The target was a VanZ family protein from Candidatus Desantisbacteria, possibly one domain of a longer chain, and the starting design was a 69-residue minibinder. Both the structures and the binding changes described here are a computational model's predictions; none of them was measured.

Target sequence: MKISRWWVFSIIYMGIIFGLSSIPGDNISSLPFPFSDKIAHLVEYTGLGWLLGNAFHWSPLAILVGSIYGITDEIHQLFVPGREFDFMDMLCDAIGCSLGQFIGLLVRLKKRGN
Starting design: LRFLEALLRQLDAVDAAADITFDYEEAKLRRRGASEEEIMPLREFRRFPKSMLSFMQTVVRREIRRARQ

Computed backbone of the complex, before any changes:
């Protein structure tokens, strides 16, 4: 069974997200603007959505895996000191993943159209 | 086609979740006696995800219609 580089990148990226989510809240200094932590979740999961789309050849599995990982990561954060469960974080994760896969769709459509 | 339909279902679910989440957070602030100064940033931030979701839904629905023709 062949493991593509997209799978390797996706696994590494998931590890990075997990590591960032494991940082205790009191060790994460506030960024200088409001809702900056929500924007960080959005950016993180946009990247993941793009990678998973490529890894799954843009099948519905990409969407399923991204959604499950986001939910799991938010549950994991309940066990991190200084971190709280936040529906807004889950929302930003879901939006980010959708955006990443949407961007992949737009790129594919542009290539077919030009 | 199956990817487009799955993506639309996720966008619709997230849109509904956004409405519920923002309504819940605003109501929670109001029950705590929060001033309009405390609530206004939440209302302004809500516009961003709602606009993004609407745009993505529109494009994905259009592509589904094209794929079915």
């Amino acid at each position: 069974m062949k493991i593509s580089r997209w799978w390797v990148f996706s696994i590494i990226y998931m590890g990075i997200i997990f590591g960032l989510s494991s940082i205790p809240g009191d060790n994460i200094s506030s960024l200088p603007f409001p809702f900056s932590d929500k924007i960080a979740h959005l950016v993180e999961y946009t990247g993941l959505g793009w990678l998973l789309g490529n890894a799954f050849h843009w099948s519905p599995l990409a969407i399923l895996v991204g959604s499950i990982y986001g939910i799991t990561d938010e549950i994991h954060q309940l066990f991190v000191p200084g971190r709280e469960f936040d529906f807004m974080d889950m929302l930003c994760d879901a939006i980010g993943c959708s955006l990443g896969q949407f961007i992949g769709l737009l790129v594919r459509l542009k290539k077919r159209g030009n | 086609l199956r990817f487009l339909e799955a993506l639309l279902r996720q966008l619709d679910a997230v849109d509904a979740a956004a409405d519920i989440t923002f309504d819940y957070e605003e109501a929670k602030l109001r029950r705590r006696g929060a001033s309009e100064e405390e609530i206004m940033p939440l209302r302004e931030f809500r516009r961003f995800p709602k606009s993004m979701l609407s745009f993505m839904q529109t494009v994905v629905r259009r592509e589904i219609r094209r794929a079915r023709q």

The starting design laid two helices across a largely greasy, mostly helical face of the target. On helix 1, Phe3 sat against the target's Trp58, Ser59 and Ile63, and Leu4 against its Leu105. Gln10 hydrogen-bonded to Ser67 and Ser98, Val14 covered Ala94 and Ile95, and Phe22 met Met88 and Leu91. Glu25 lay near Asp86, a like charge. On helix 2, Phe45 touched the target's Phe35 and Met88, while Phe55, Met56, Val59 and Val60 gathered around its Phe102. Each design below was compared with the best one so far, the template.

## Design 1: Val14 to Thr

Val14, on helix 1, rested on the target's Ala94 and Ile95. Model output for Val14 to Thr: unaltered binding to the target. The template stayed as it was. Thr14 kept both contacts, probably because it is close to valine in size, and its added hydroxyl found no listed partner.

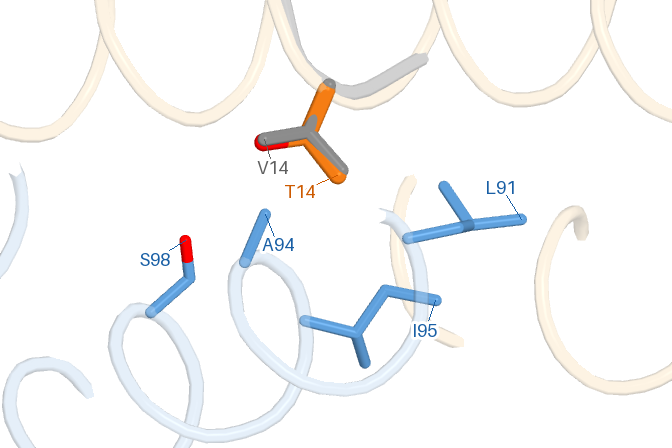
Close-up of Val14 to Thr, with the old side chain in gray, the new one in orange and the target's Leu91, Ala94, Ile95 and Ser98 in blue. The close-ups each come from a single predicted structure, whose polar contacts are dashed; the text follows the consensus of the predictions, so the two can differ.

## Design 2: Pro41 to Asn

Pro41, on helix 2, only grazed the target's Phe35. Taken on its own, Pro41 to Asn appeared to be binding-neutral in the model, and the template was kept. Asn41 grazed Phe35 in the same way, while the binder's Phe45 picked up the target's Lys38. A residue so lightly engaged probably had little to lose.

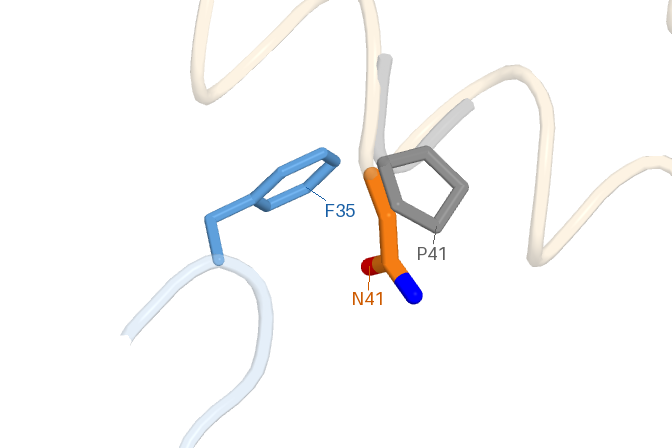
Close-up of Pro41 to Asn beside the target's Phe35.

## Design 3: Val14 to Asn, Pro41 to Asn, Pro49 to Leu

Val14 and Pro41 sat as before; Pro49, on helix 2, just brushed the target's Ile95. With the three mutations together, the binder likely ranked above the template, and it became the new template. Asn14 stayed on Ala94 and Ile95 and added a hydrogen bond to Ser98. Leu49 settled firmly on Ile95, and the binder's Phe45 reached Cys92. The larger, greasy Leu49 may have helped, but this design could not separate the three.

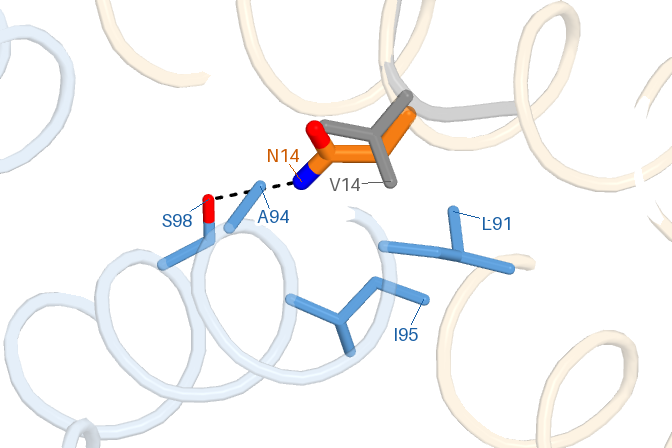
Close-up of Val14 to Asn near the target's Leu91, Ala94, Ile95 and Ser98.

## Design 4: Gln10 to His, Asn14 to Thr, Leu49 to Pro

In the template, Gln10 lay on the target's Ile63, Asn14 held Ala94, Ile95 and Ser98, and Leu49 covered Ile95. Together, these mutations were predicted to make binding weaker, so the template did not change. His10 gained a hydrogen bond to Ser98, but Thr14 and Pro49 merely skimmed their neighbors, and the binder's Phe45 let go of Cys92. Lost greasy contact is a plausible reason, though no single mutation can be blamed.

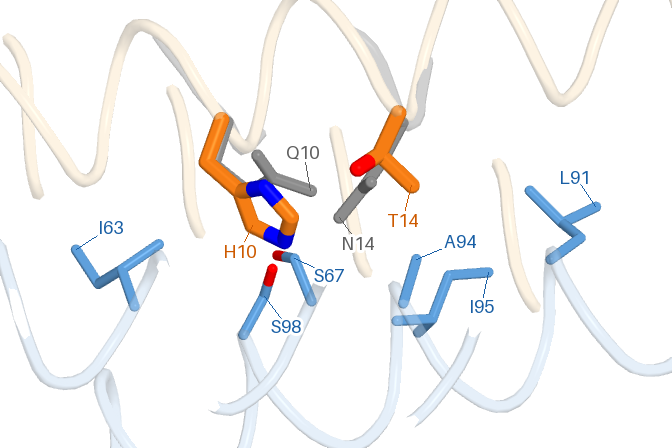
Close-up of Gln10 to His and Asn14 to Thr, with the target's Ile63, Ser67, Leu91, Ala94, Ile95 and Ser98.

## Design 5: Arg2 to Leu, Phe3 to Leu, Phe55 to Thr

Arg2, in the loop before helix 1, lay on the target's Pro60. Phe3 spanned Trp58, Ser59, Ile63 and Gln101, and Phe55 met Phe102. The target was expected to associate with this variant as readily as with the template, which was retained. Leu2 only skimmed Pro60, Leu3 kept Trp58 alone, and Thr55 held no lasting contact. The contacts do not explain why so much loss cost nothing.

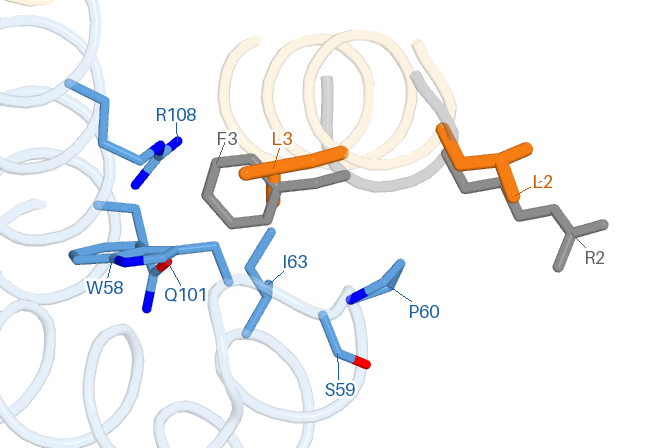
Close-up of Phe3 to Leu and Arg2 to Leu, with the target's Trp58, Ser59, Pro60, Ile63, Gln101 and Arg108.

## Design 6: Phe3 to Gln, Glu25 to Lys, Leu49 to Ile

Phe3 covered the same four target residues, Glu25 touched Met88 close to the like-charged Asp86, and Leu49 lay on Ile95. Model output for the trio: unaltered binding to the target. The template remained in place. Gln3 kept Trp58, and its side chain hydrogen-bonded to the backbone of His57 and Trp58 and to Arg108. Lys25 still touched Met88, while Ile49 merely grazed Ile95. New polar contacts may have offset the lost aromatic surface.

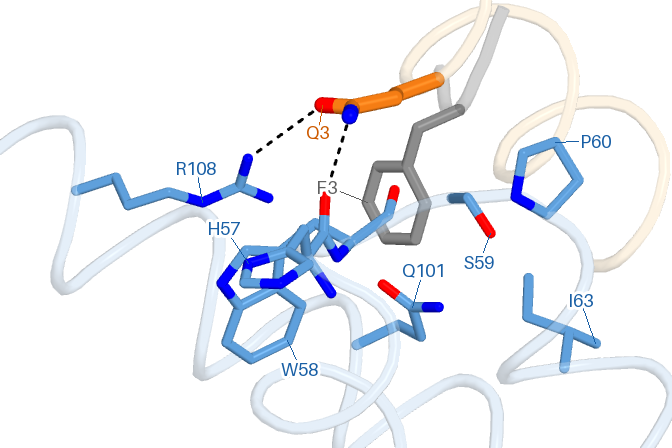
Close-up of Phe3 to Gln among the target's His57, Trp58, Ser59, Pro60, Ile63, Gln101 and Arg108.

## Design 7: Arg2 to Glu

Arg2 rested on the target's Pro60. Taken on its own, Arg2 to Glu appeared to be binding-neutral by prediction, leaving the template unchanged. Glu2 stayed on Pro60, and the side chain of Asn14 gained a hydrogen bond to the backbone of Ala94. Proline carries no charge, which probably explains why reversing the charge opposite it mattered little.

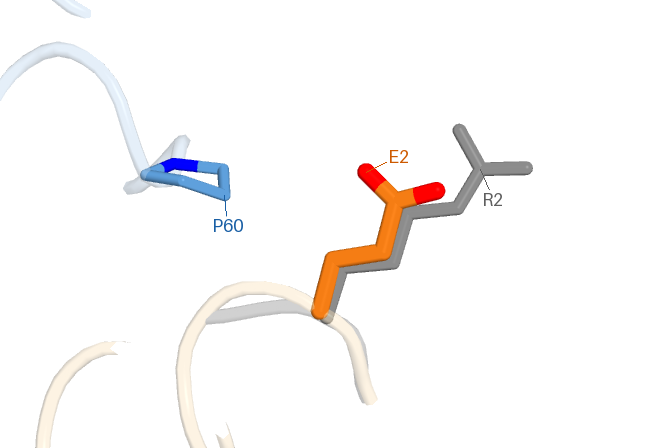
Close-up of Arg2 to Glu at the target's Pro60.

## Design 8: Phe22 to Ile, Leu53 to Ile, Val60 to Ile

Phe22, on helix 1, covered the target's Met88 and Leu91. On helix 2, Leu53 lay on Ile95 and Val60 on Phe102. With all three mutations, the binder likely ranked alongside the template, which was not replaced. Each isoleucine kept its predecessor's contacts, although Arg2 came off Pro60 and Asn14 off Ala94. The likely reason is that every swap exchanged one greasy side chain for another.

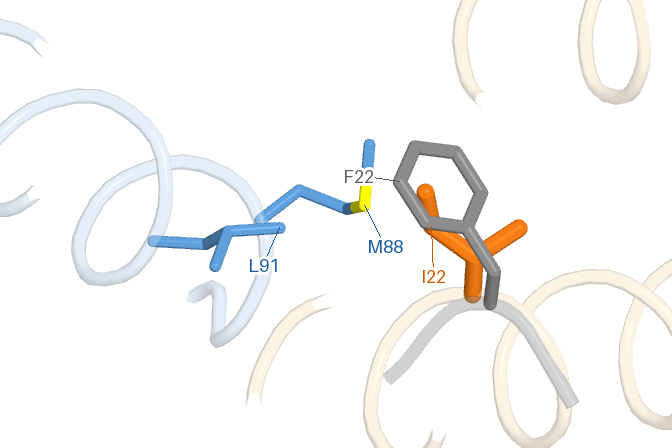
Close-up of Phe22 to Ile against the target's Met88 and Leu91.

## Design 9: Phe3 to Tyr, Met56 to Trp, Glu63 to Val

Phe3 covered Trp58, Ser59, Ile63 and Gln101 on the target, Met56 lay between Leu99 and Phe102, and Glu63 touched Leu109. The combination was predicted to make binding far weaker, and the template stood. The model no longer placed the binder reliably enough to read any contacts for the new residues. The cause therefore remains open, as does the share each mutation had in it.

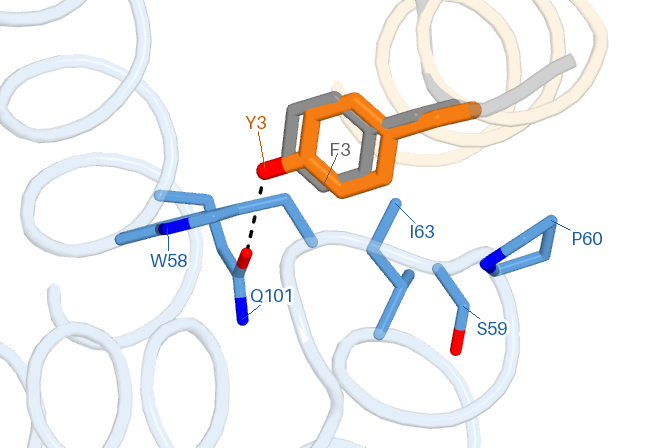
Close-up of Phe3 to Tyr, with the target's Trp58, Ser59, Pro60, Ile63 and Gln101.

## Design 10: Leu53 to Val

Leu53 sat on the target's Ile95. The target was expected to associate with the Leu53 to Val variant as readily as with the template, which was carried on unchanged. Val53 still covered Ile95, though Asn14 moved off Ala94. A shorter greasy side chain apparently sufficed here.

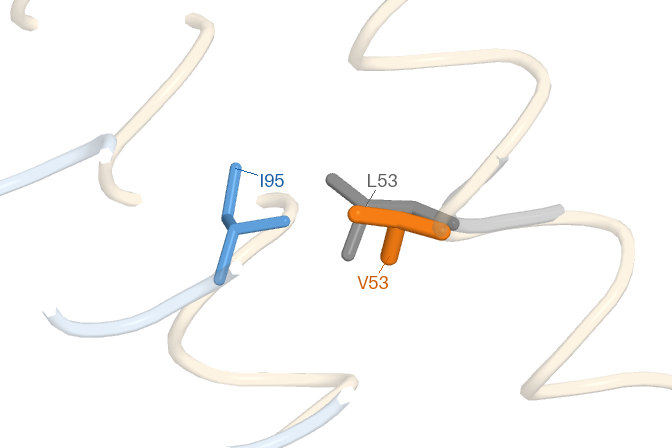
Close-up of Leu53 to Val at the target's Ile95.

## Design 11: Phe48 to Leu

Phe48, on helix 2, barely reached the target's Leu42. Model output for Phe48 to Leu: unaltered binding to the target. The template held. Leu48 made no lasting contact, and the binder's Met52 drew away from the target's Leu42 and Leu99. Phe48 had contributed little at the interface, so its smaller replacement probably gave up little.

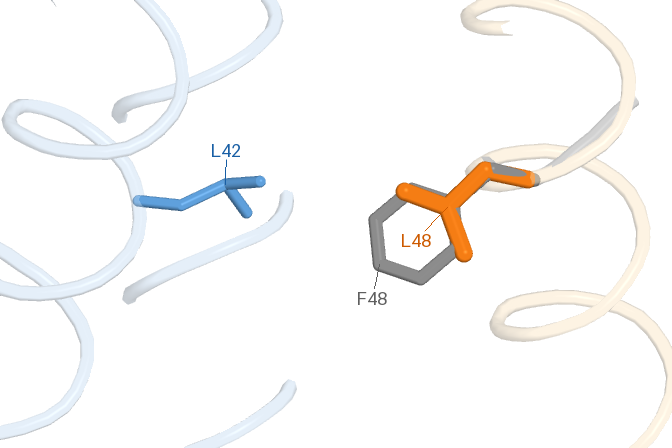
Close-up of Phe48 to Leu near the target's Leu42.

## Design 12: Leu4 to Pro

Leu4, near the start of helix 1, lay against the target's Leu105. Taken on its own, Leu4 to Pro appeared to favor binding strongly in the model, and this design became the new template. Pro4 just grazed Leu105, and Arg2 left Pro60, but the binder's Leu7 gained Gln101 and Phe102. These modest shifts do not account for so large a predicted gain.

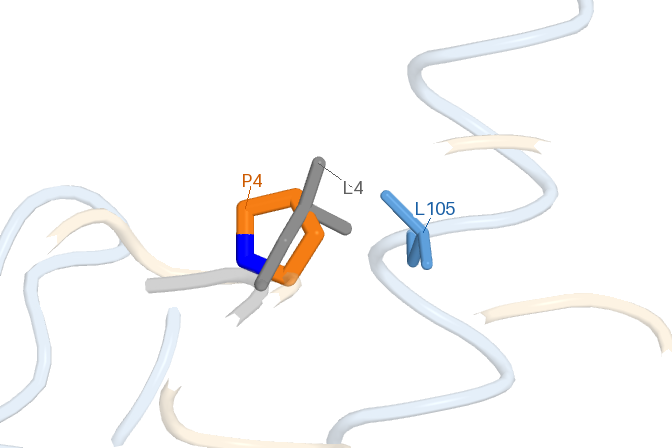
Close-up of Leu4 to Pro beside the target's Leu105.

## Design 13: Asn14 to Thr

Asn14 touched the target's Ala94 and Ile95 and hydrogen-bonded to Ser98. With Asn14 to Thr, the binder likely ranked alongside the template, which was kept. Thr14 held on to Ile95 only, but Gln10 formed a hydrogen bond to Ser98. That replacement polar contact may have made up for the one lost.

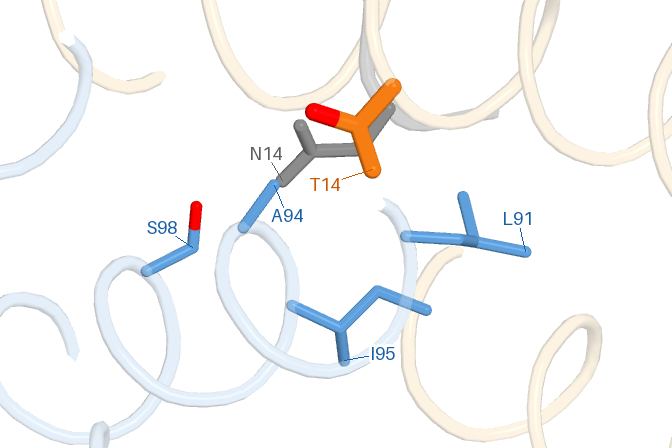
Close-up of Asn14 to Thr with the target's Leu91, Ala94, Ile95 and Ser98.

## Design 14: Leu49 to Val

Leu49 covered the target's Leu42 and Ile95. Leu49 to Val was predicted to make binding no different, and the template did not move. Val49 merely brushed Ile95, as might be expected of a smaller side chain. The lost contact carried no visible penalty.

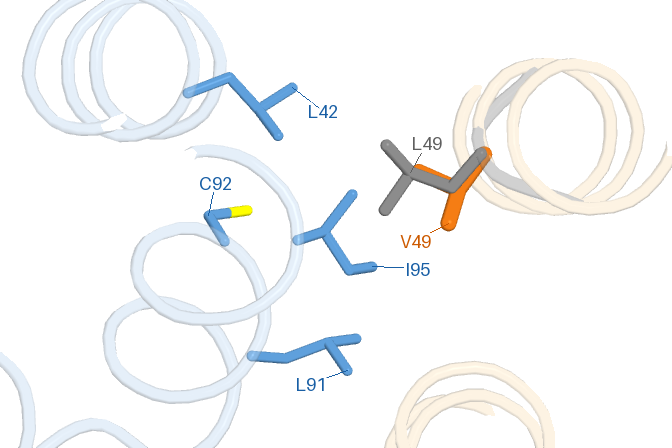
Close-up of Leu49 to Val, with the target's Leu42, Leu91, Cys92 and Ile95.

## Design 15: Met52 to Ile

Met52, on helix 2, bridged the target's Leu42 and Leu99. The target was expected to associate with the Met52 to Ile variant as readily as with the template, which stayed in use. Ile52 kept no lasting contact with the target. Why that loss was tolerated is not clear from the contacts.

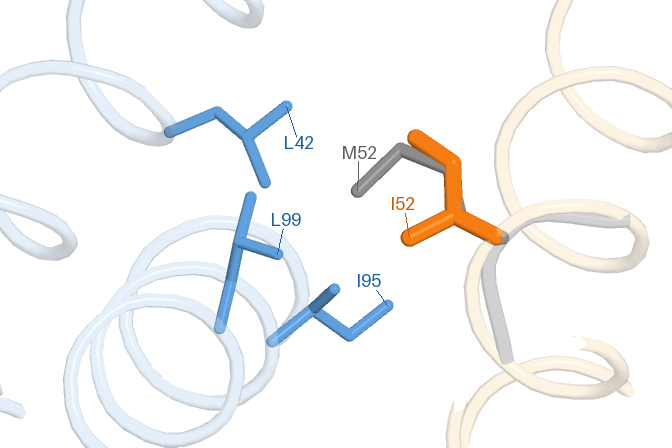
Close-up of Met52 to Ile near the target's Leu42, Ile95 and Leu99.

## Design 16: Leu11 to Asp, Asn14 to Leu, Asn41 to Asp

Leu11, on helix 1, skimmed the target's Ser98. Asn14 held Ala94, Ile95 and Ser98, and Asn41 lay on Pro34. Model output for the three together: unaltered binding to the target. The template was not replaced. Asp11 and Gln10 both hydrogen-bonded to Ser98, Leu14 kept Ala94 and Ile95, and Asp41 stayed on Pro34. The polar link to Ser98 had moved to other positions, which may be why losing Asn14 was harmless.

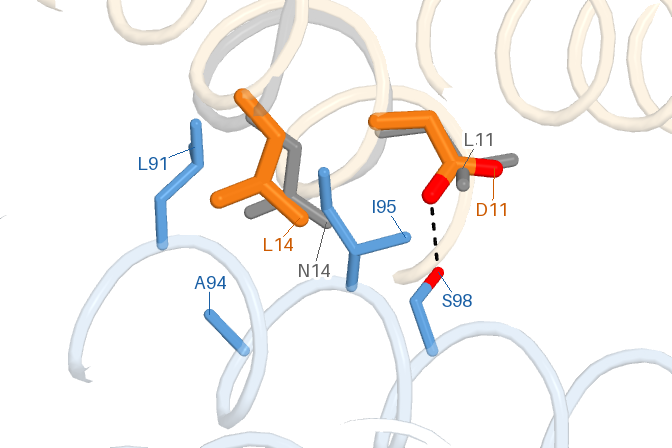
Close-up of Asn14 to Leu and Leu11 to Asp around the target's Leu91, Ala94, Ile95 and Ser98.

## The best design and what the target wants

The overall best was the Leu4 to Pro design, which also carried Asn14, Asn41 and Leu49. It was predicted to bind far better than the starting design.

Final design: LRFPEALLRQLDANDAAADITFDYEEAKLRRRGASEEEIMNLREFRRFLKSMLSFMQTVVRREIRRARQ

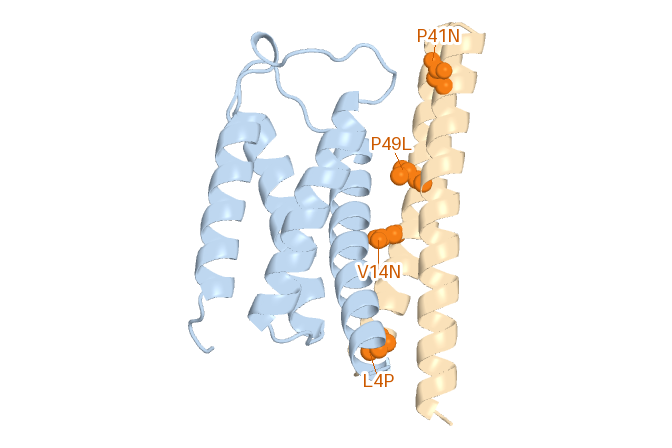
The whole final complex, with the target in pale blue, the binder in pale orange and the side chains that differ from the start shown as orange spheres.

The predictions favor a binder whose two helices present greasy side chains to this face. On helix 1, Leu7 met the target's Ser98, Gln101 and Phe102, and Phe22 met Met88 and Leu91. On helix 2, Phe45 reached Phe35, Lys38, Met88 and Cys92, while Phe55, Met56, Val59 and Val60 surrounded Phe102. Leu7, Phe45 and Val59 were never varied, so their importance is inferred from contacts alone.

Proline at position 4 had the clearest support, as a single mutation with a large predicted gain, though its cause is unknown. At position 49, leucine arrived with a gain and proline returned with a loss, both times in company. Valine there was neutral alone, as was isoleucine within a set, so the predictions favor a greasy, non-proline residue without proving the point.

Positions 22, 53 and 60 accepted other greasy side chains. Position 14 tolerated valine, threonine, asparagine and leucine in various settings, and a polar partner for Ser98 could come from position 10, 11 or 14. Position 2 accepted either charge against Pro60.

Several contacts looked dispensable: Met52 could lose its own without a predicted cost, and so could Phe55 within a set. Position 3 took leucine or glutamine in neutral sets. The combination to avoid is Tyr3, Trp56 and Val63, although which of them did the harm is unresolved. Glu63 formed a salt bridge with the target's Arg112 in the final design, a reasonable contact to keep. Glu25 still faced the like-charged Asp86, and lysine there was neutral within a set, leaving room to test that position alone.